# Side-chain swaps in a minibinder against a CDI immunity protein

The target was a protein from Bacillales containing a CDI (contact-dependent growth inhibition) immunity domain, and the sequence used may be just one domain of it.

Target sequence: MEDKERKLIKYFYHHMGDSNFLRILKSYAKGEGYGTEYARFLFADYYEEWEEDYFGKEGIAYYFDRPAVEEDEEIILDYPTFFRYLKEDCLGYLEKYPQDQSEVEVQLERIKKRFNIQEL

The binder was a helical miniprotein of 68 residues.

Starting design: MTYRERRILKLLRLALIFPGNEEILRAILRYATESDEAREAREAAELQRWREWLESPEGIAASSASSS

Computed backbone of the complex, before any changes:
């Protein structure tokens, strides 16, 4: 399950393309959803408890529609897992675009603060 | 309901969730105006891109189990 989950999150950034990476970080930092016609993410505070798609008080959901993937998929992450994957994917982005290091670091700090993510 | 109609309804709901997203609005227009043949070709190409990614070095690395 984690292997499929991690694969789909990596695919999300591939699908969105490098040109959207910084915009995605800014959306994460604002706690706002973003996406395309085939893939998107939403934070838990978008839903009320009575809504069909409600998945809890905290977390982030990624949705993928066929034909961008083989079958429609949904991945729900808690914030520590989300941030762990995000740091890895930021390293991959920065290998290609090292000039963006300062912006990525600024946004990662904003994201960490917004979701109260603790690293020791 | 037809596949085309289901896609349009889903995209309309997404447009309410993401009201400033022009790509979603463009997609609604595309589904409403393109031929079934053009849509099928475009969607087949999109699925092929997913399948090609799965076989690419990036996709293979992404599907490898981490030991951790």
């Amino acid at each position: 399950m984690e292997d499929k989950e991690r694969k789909l999150i990596k695919y999300f950034y591939h699908h969105m393309g490098d040109s959207n990476f910084l915009r995605i970080l800014k959306s994460y930092a604002k706690g706002e959803g973003y996406g395309t016609e085939y893939a998107r993410f939403l934070f838990a505070d978008y839903y009320e408890e009575w809504e069909e798609d409600y998945f809890g008080k905290e977390g982030i959901a990624y949705y993928f529609d066929r034909p961008a993937v083989e079958e429609d998929e949904e991945i729900i992450l808690d914030y520590p897992t989300f941030f762990r994957y995000l740091k890895e994917d930021c390293l991959g982005y920065l290998e290609k675009y090292p000039q963006d290091q300062s912006e990525v670091e600024v946004q990662l700090e904003r994201i960490k603060k917004r979701f109260n993510i603790q690293e020791l | 309901m037809t596949y085309r109609e289901r896609r349009i309804l889903k995209l309309l709901r997404l447009a309410l969730i993401f009201p400033g997203n022009e790509e979603i609005l463009r997609a609604i227009l595309r589904y409403a105006t393109e031929s079934d043949e053009a849509r099928e070709a475009r969607e087949a190409a999109e699925l092929q891109r997913w399948r090609e990614w799965l076989e690419s070095p990036e996709g293979i690395a992404a599907s490898s189990a981490s030991s951790s």

The site on the target spanned an N-terminal helix, the strands and loops from Gly33 to Leu42, nearby Tyr46, and a loop from Asp65 to Asp72. All structures and outcomes here were predicted by computer, with no experimental check.

Each mutant was made from the running best and compared with it. Swaps always refer to the binder.

## I24N

Ile24, in the binder's second helix, only grazed the target's Thr36 and Glu37. Swapping it for asparagine was predicted to diminish binding. Asn24 was just as peripheral, but the binder's Lys10 and Glu23 lost packing against the target, so the effect may have been indirect.

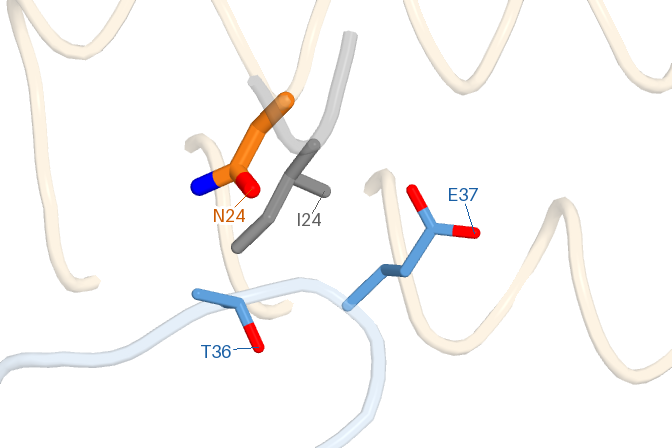
I24N beside Thr36 and Glu37, with the old side chain in gray, the new one in orange and target residues in blue. These views use one predicted model apiece and draw its polar contacts as dashes; the description keeps to bonds found in a majority of the models.

## L14I, W50Y and S66A

Leu14 rested on the target's Arg40, Trp50 lay against its Leu8, Tyr11, Ala68 and Val69, and Ser66 skimmed its Asp3. Together, these swaps were predicted to boost binding, and the mutant became the running best.

Ile14 stayed on Arg40, Tyr50 kept all its partners except Leu8, and Ala66 settled against Asp3. The binder's Ile24 also drew closer to Thr36 and Glu37. A snugger fit is plausible, though no one swap can take the credit.

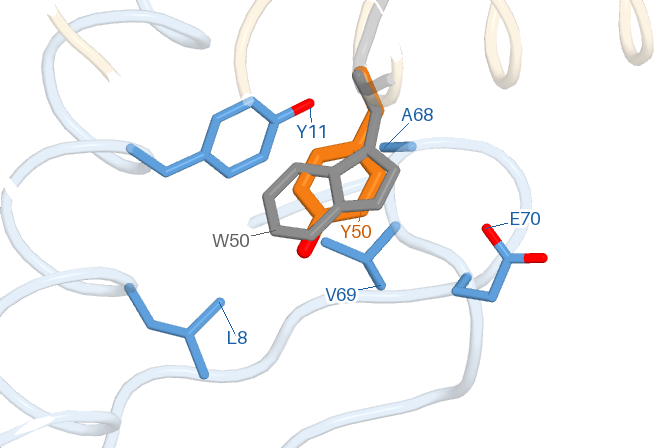
W50Y with the target's Leu8, Tyr11, Ala68, Val69 and Glu70.

## R30Y

Arg30 formed a salt bridge with the target's Glu37. Tyrosine here was expected to hurt. It found no lasting partner, and the loss of a positive charge beside that carboxylate was the likely cost.

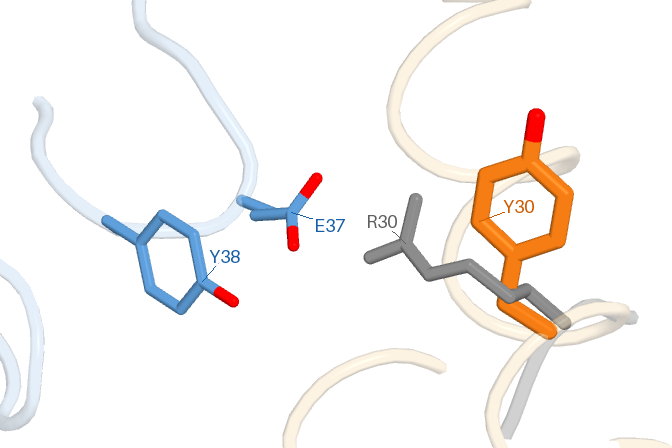
R30Y with the target's Glu37 and Tyr38.

## I24W, L47N and A66R

Ile24 leaned on the target's Thr36 and Glu37, and Ala66 on its Asp3. Leu47 nestled against the target's Pro67 and Glu70, with a backbone hydrogen bond to the proline. The predicted effect of swapping all three was strongly negative.

Trp24 additionally reached Gly35, but Asn47 kept only a hydrogen bond to Pro67's backbone, and Arg66 lost touch with the target. Lost packing may explain the drop, though the blame cannot be divided.

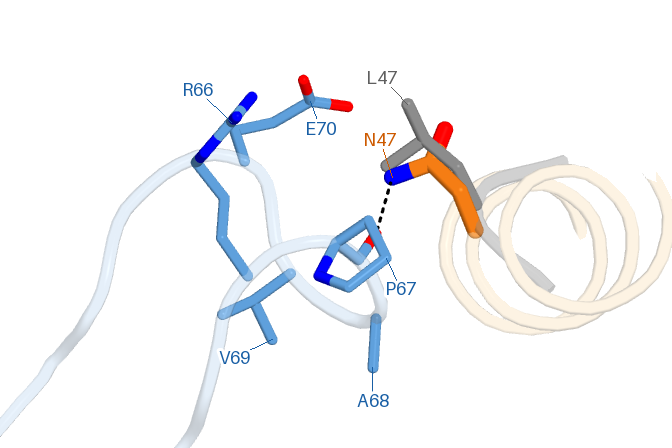
L47N beside the target's loop from Arg66 to Glu70.

## F18Y

Phe18, in a binder loop, sat against the target's Gly33, Tyr34, Arg40 and Leu42. The tyrosine mutant was predicted to bind more weakly. Its ring held on to Gly33 and Tyr34 alone, suggesting that the added hydroxyl kept it from seating fully.

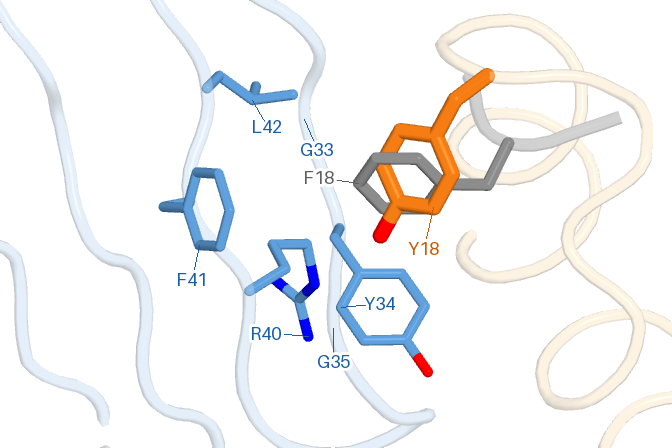
F18Y among the target's Gly33, Tyr34, Arg40 and Leu42.

## I17V and E46Y

Ile17 touched the target's Leu42 and Tyr46, while the binder's Glu46 lay along the target's Tyr38, Pro67 and Ala68. This pair was expected to hurt considerably. Both new residues kept those partners, and the tyrosine added the target's His15, so the contacts did not explain the result.

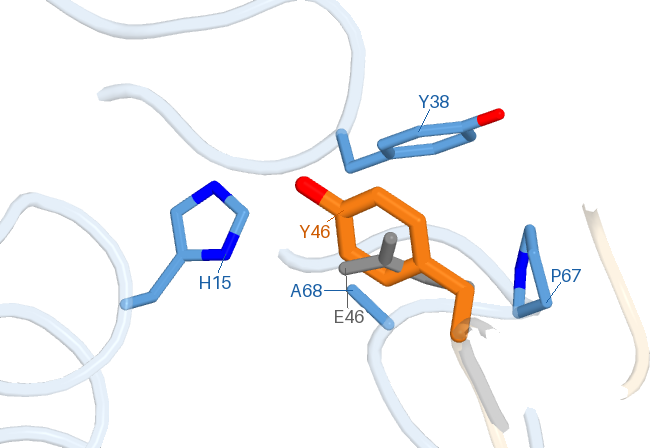
E46Y with the target's His15, Tyr38, Pro67 and Ala68.

## L11A and R51E

Leu11 pressed against the target's Glu37. Arg51 formed a salt bridge with the target's Glu70, although it also lay near the like-charged Arg66. The mutant was predicted to bind far more weakly.

Neither replacement kept hold of the target, and the binder's Arg7 lost its salt bridge to Asp65. Alanine was probably too short and glutamate may have been repelled by Glu70, so either could have contributed.

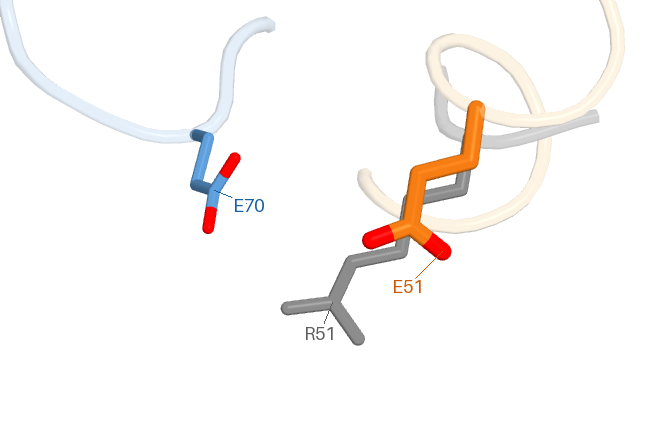
R51E near the target's Glu70.

## L47K

Leu47, in the third helix, met the target's Pro67 and Glu70. Lysine was predicted to diminish binding sharply. Despite the nearby negative charge, it only brushed those residues, and the backbone hydrogen bond disappeared. Leucine's nonpolar bulk seemed to suit the proline ring better, which would also fit the earlier mutant containing L47N.

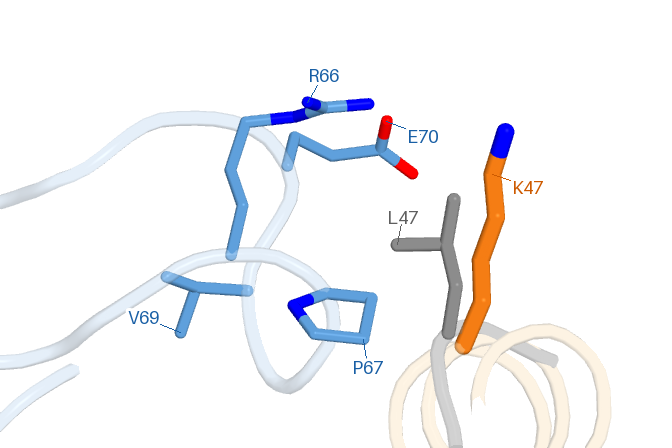
L47K with the target's Arg66, Pro67, Val69 and Glu70.

## F18E

Phe18 bridged the target's Gly33 and Tyr34 on one side and Arg40 and Leu42 on the other. The predicted effect of glutamate was negative. Glu18 touched Gly33 and hydrogen-bonded to Tyr34's backbone, but it formed no salt bridge with Arg40 and let go of Leu42. A polar bond was apparently a poor trade for the ring's packing.

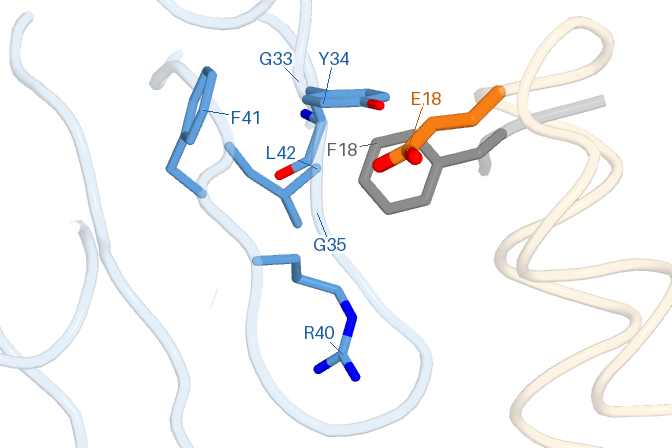
F18E among the target's Gly33, Tyr34, Arg40 and Leu42.

## E23D, A27V and L54I

Glu23 rested on the target's Thr36, close to the like-charged Glu37. Ala27 touched that same Glu37, and Leu54 the target's Lys7. The combination was expected to hurt.

Val27 kept its contact, but Asp23 left Thr36 and merely grazed the target's Arg23, while Ile54 hardly reached Lys7. Even conservative swaps change reach and shape, which may have loosened the fit.

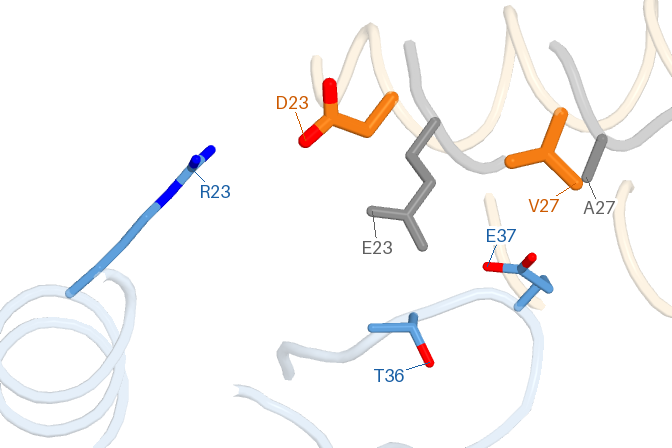
E23D and A27V with the target's Arg23, Thr36 and Glu37.

## I14V

Ile14 lay against the target's Arg40. Valine was predicted to leave binding about the same, and the running best kept isoleucine. Val14 still met Arg40, so the extra carbon seemed dispensable.

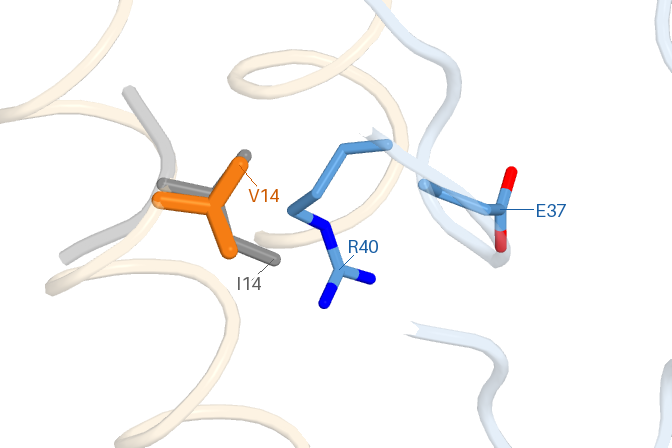
I14V with the target's Glu37 and Arg40.

## A15S and R51Y

Ala15 had no regular partner on the target, while Arg51 sat between an attraction to the target's Glu70 and a repulsion from its Arg66. This mutant was predicted to bind more tightly and took over as the running best.

Ser15 remained out of contact. Tyr51 both lay against Glu70 and hydrogen-bonded to it, and the binder's Arg7 gained packing on the target's Tyr38. A neutral donor may have satisfied Glu70 without repelling Arg66, though the serine's share was not tested separately.

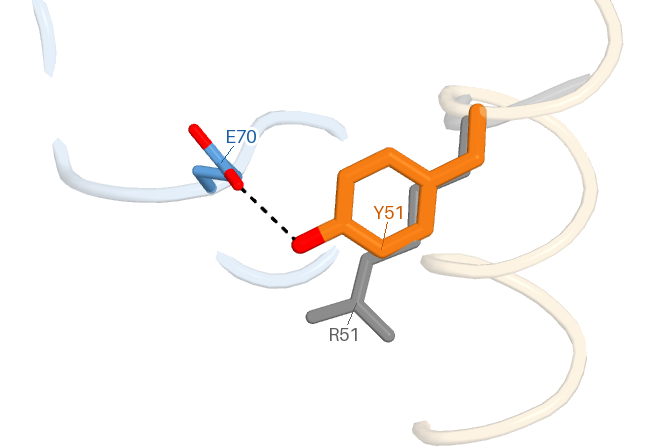
R51Y beside the target's Glu70.

## L11I

Leu11, in the first helix, leaned on the target's Glu37. Its isomer was predicted to diminish binding. Ile11 kept the contact, but the binder's Asn21 lost its hydrogen bond to Gly35's backbone, and Glu23 came off Thr36. Branching nearer the backbone may have nudged the binder along this stretch of the target.

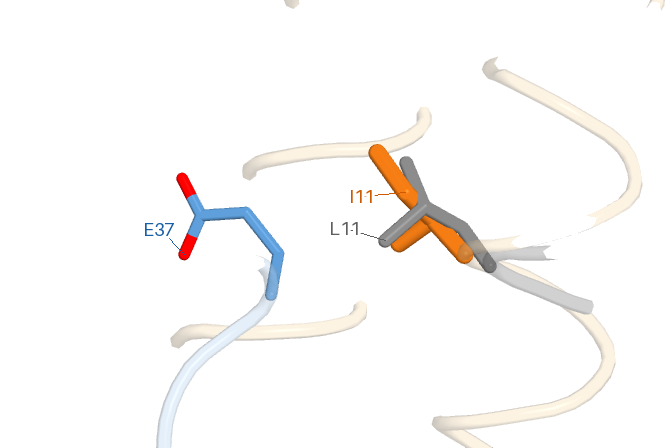
L11I beside the target's Glu37.

## R7L and S68Y

Arg7 lay on the target's Tyr38 and formed a salt bridge with its Asp65. Ser68, at the binder's tip, had no stable contact. The predicted effect was large and negative.

Neither new residue engaged the target. The binder's Lys10 also lost its salt bridge to Asp72, and Phe18 slipped off Leu42. Removing a positive charge from this acidic patch is the likelier cause, although R7L was never tried alone.

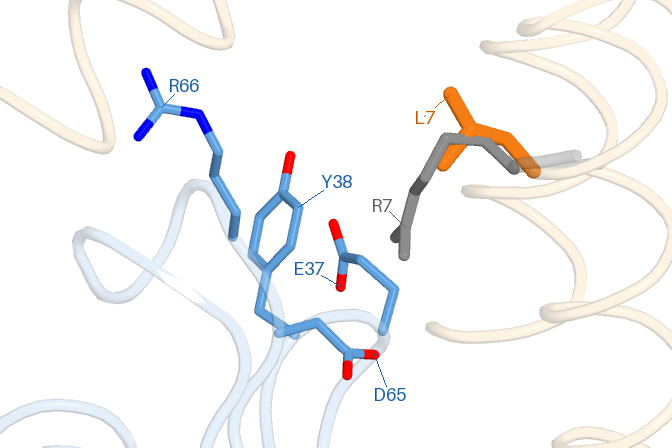
R7L with the target's Glu37, Tyr38, Asp65 and Arg66.

## Y31F and Y50H

Tyr31 lightly touched the target's Glu37 and Tyr38, and Tyr50 fitted against its Tyr11, Ala68 and Val69. These swaps were expected to hurt a great deal.

Phe31 stayed marginal. His50 kept its neighbors and added hydrogen bonds to Tyr11 and Ala68's backbone, while the binder's Tyr51 lost packing on Glu70 and Lys10 on Asp65. Burying a more polar ring may have been costly, but the hydroxyl lost at position 31 could also have mattered.

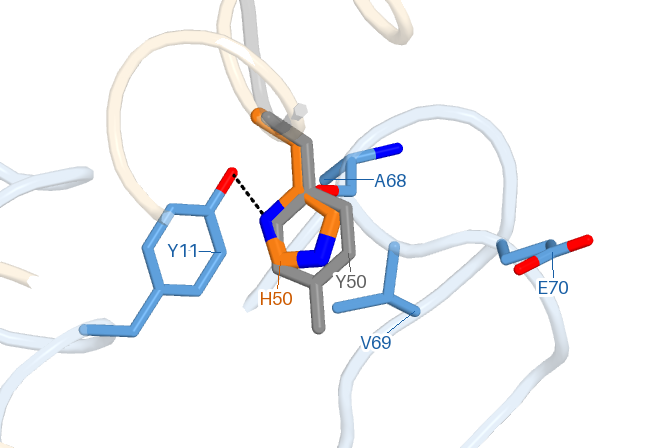
Y50H with the target's Tyr11, Ala68, Val69 and Glu70.

## I24T

Ile24 by now only skimmed the target's Thr36. With threonine, the binder was predicted to bind much more weakly. Thr24 made no lasting contact, and the binder's Asn21 lost its bond to the target's Gly35. Given the similar direction of I24N, isoleucine may have supported the binder's own local structure.

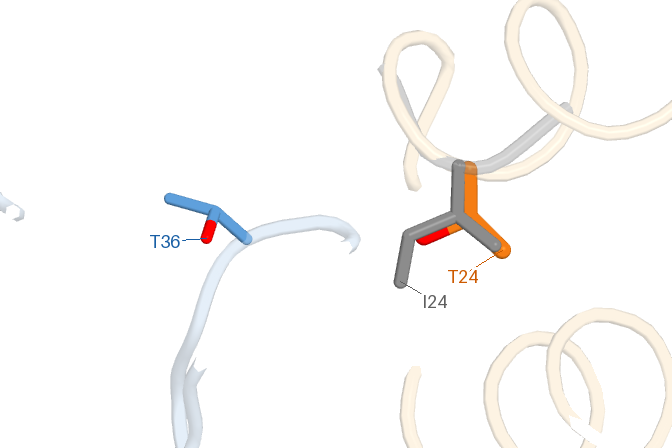
I24T near the target's Thr36.

## R39M

Arg39, in the third helix, had no persistent contact with the target. Methionine was expected to help, and this mutant became the running best. Met39 also stayed clear of the target, and the contacts offered no explanation for the gain.

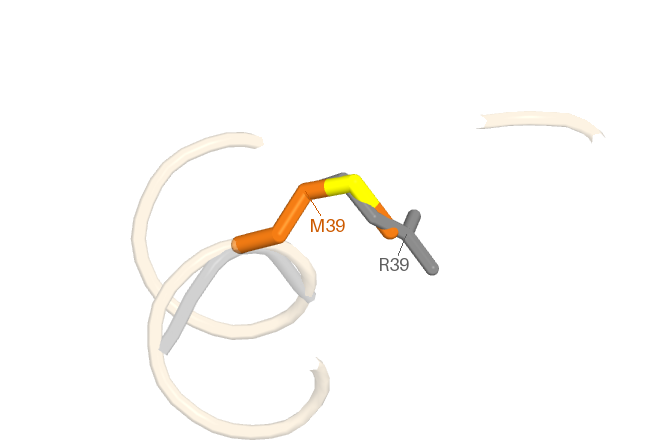
R39M, with no target residue close enough to be drawn.

## L11V

Leu11 still rested on the target's Glu37. The predicted effect of valine was negative. Val11 reached Glu37, but the binder's Glu23 lost its packing on Thr36 and its hydrogen bond to Glu37's backbone. As with isoleucine, the cost appeared at other residues, hinting that leucine's shape positioned this region.

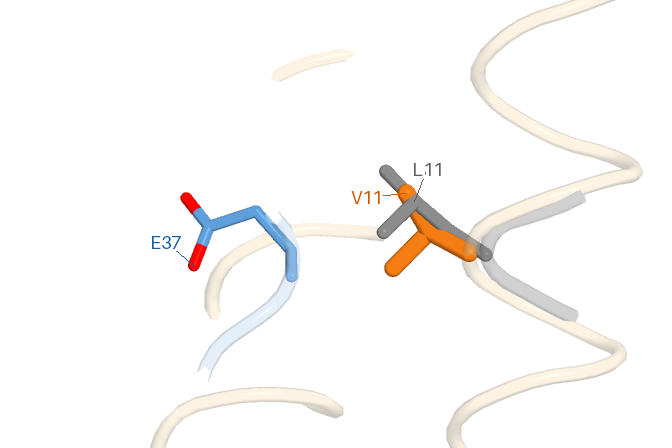
L11V beside the target's Glu37.

## F18W and R42Y

Phe18 covered the target's Gly33, Tyr34, Arg40 and Leu42. Arg42 formed a salt bridge with the target's Glu37 and a hydrogen bond with its Tyr38. The two swaps were predicted to diminish binding greatly.

Trp18 gained Gly35 and a hydrogen bond to Gly33's backbone but, like the other replacements here, missed Leu42. Tyr42 merely lay against Tyr38, and the binder's Asn21 and Glu23 lost their bonds to the target's backbone. An oversized ring and a missing charge could both have played a part.

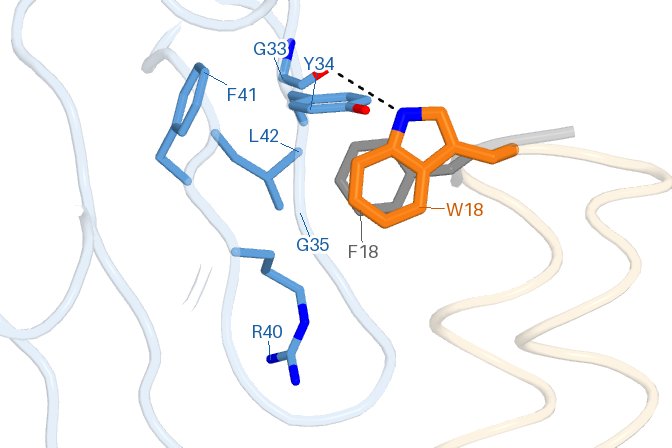
F18W among the target's Gly33, Tyr34, Gly35, Arg40 and Leu42.

## The final design

The best design overall carried L14I, A15S, R39M, W50Y, R51Y and S66A. It was predicted to bind far more tightly than the start, and its interface was modelled with confidence.

Final design: MTYRERRILKLLRISLIFPGNEEILRAILRYATESDEAMEAREAAELQRYYEWLESPEGIAASSAASS

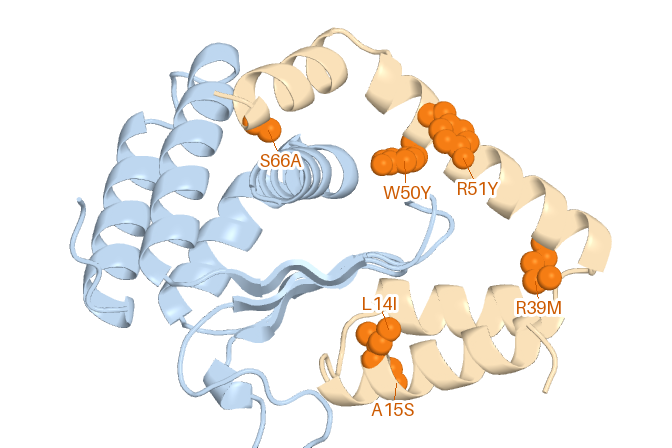
The final complex, with the target in pale blue, the binder in pale orange and side chains that differ from the start as orange spheres.

## What this target wants

The predictions favored positive charges facing the target's acidic residues: the binder's Arg7 and Lys10 at Asp65, Lys10 also at Asp72, and Arg30 and Arg42 at Glu37. Near the target's Glu70, where Arg66 was close by, the favored design instead used a neutral tyrosine at position 51.

They also favored well-fitted nonpolar side chains. The binder's Phe18 reached from the target's Gly33 to Leu42, Leu47 met Pro67, and Leu11 met Glu37. Position 14 accepted isoleucine or valine against Arg40. The binder's Tyr50 lay against Tyr11, Ala68 and Val69, and its Trp53, never varied, rested on the target's N-terminal helix.

The swaps to avoid, on these predictions, were polar residues at binder positions 18, 24 and 47, beta-branched ones at 11, and those removing the arginines that faced Glu37 and Asp65, though only Arg30 was tested alone. Added hydrogen bonds did not reliably improve predicted binding, and mutants that loosened the hold on the target's Gly35 to Glu37 usually fared worse.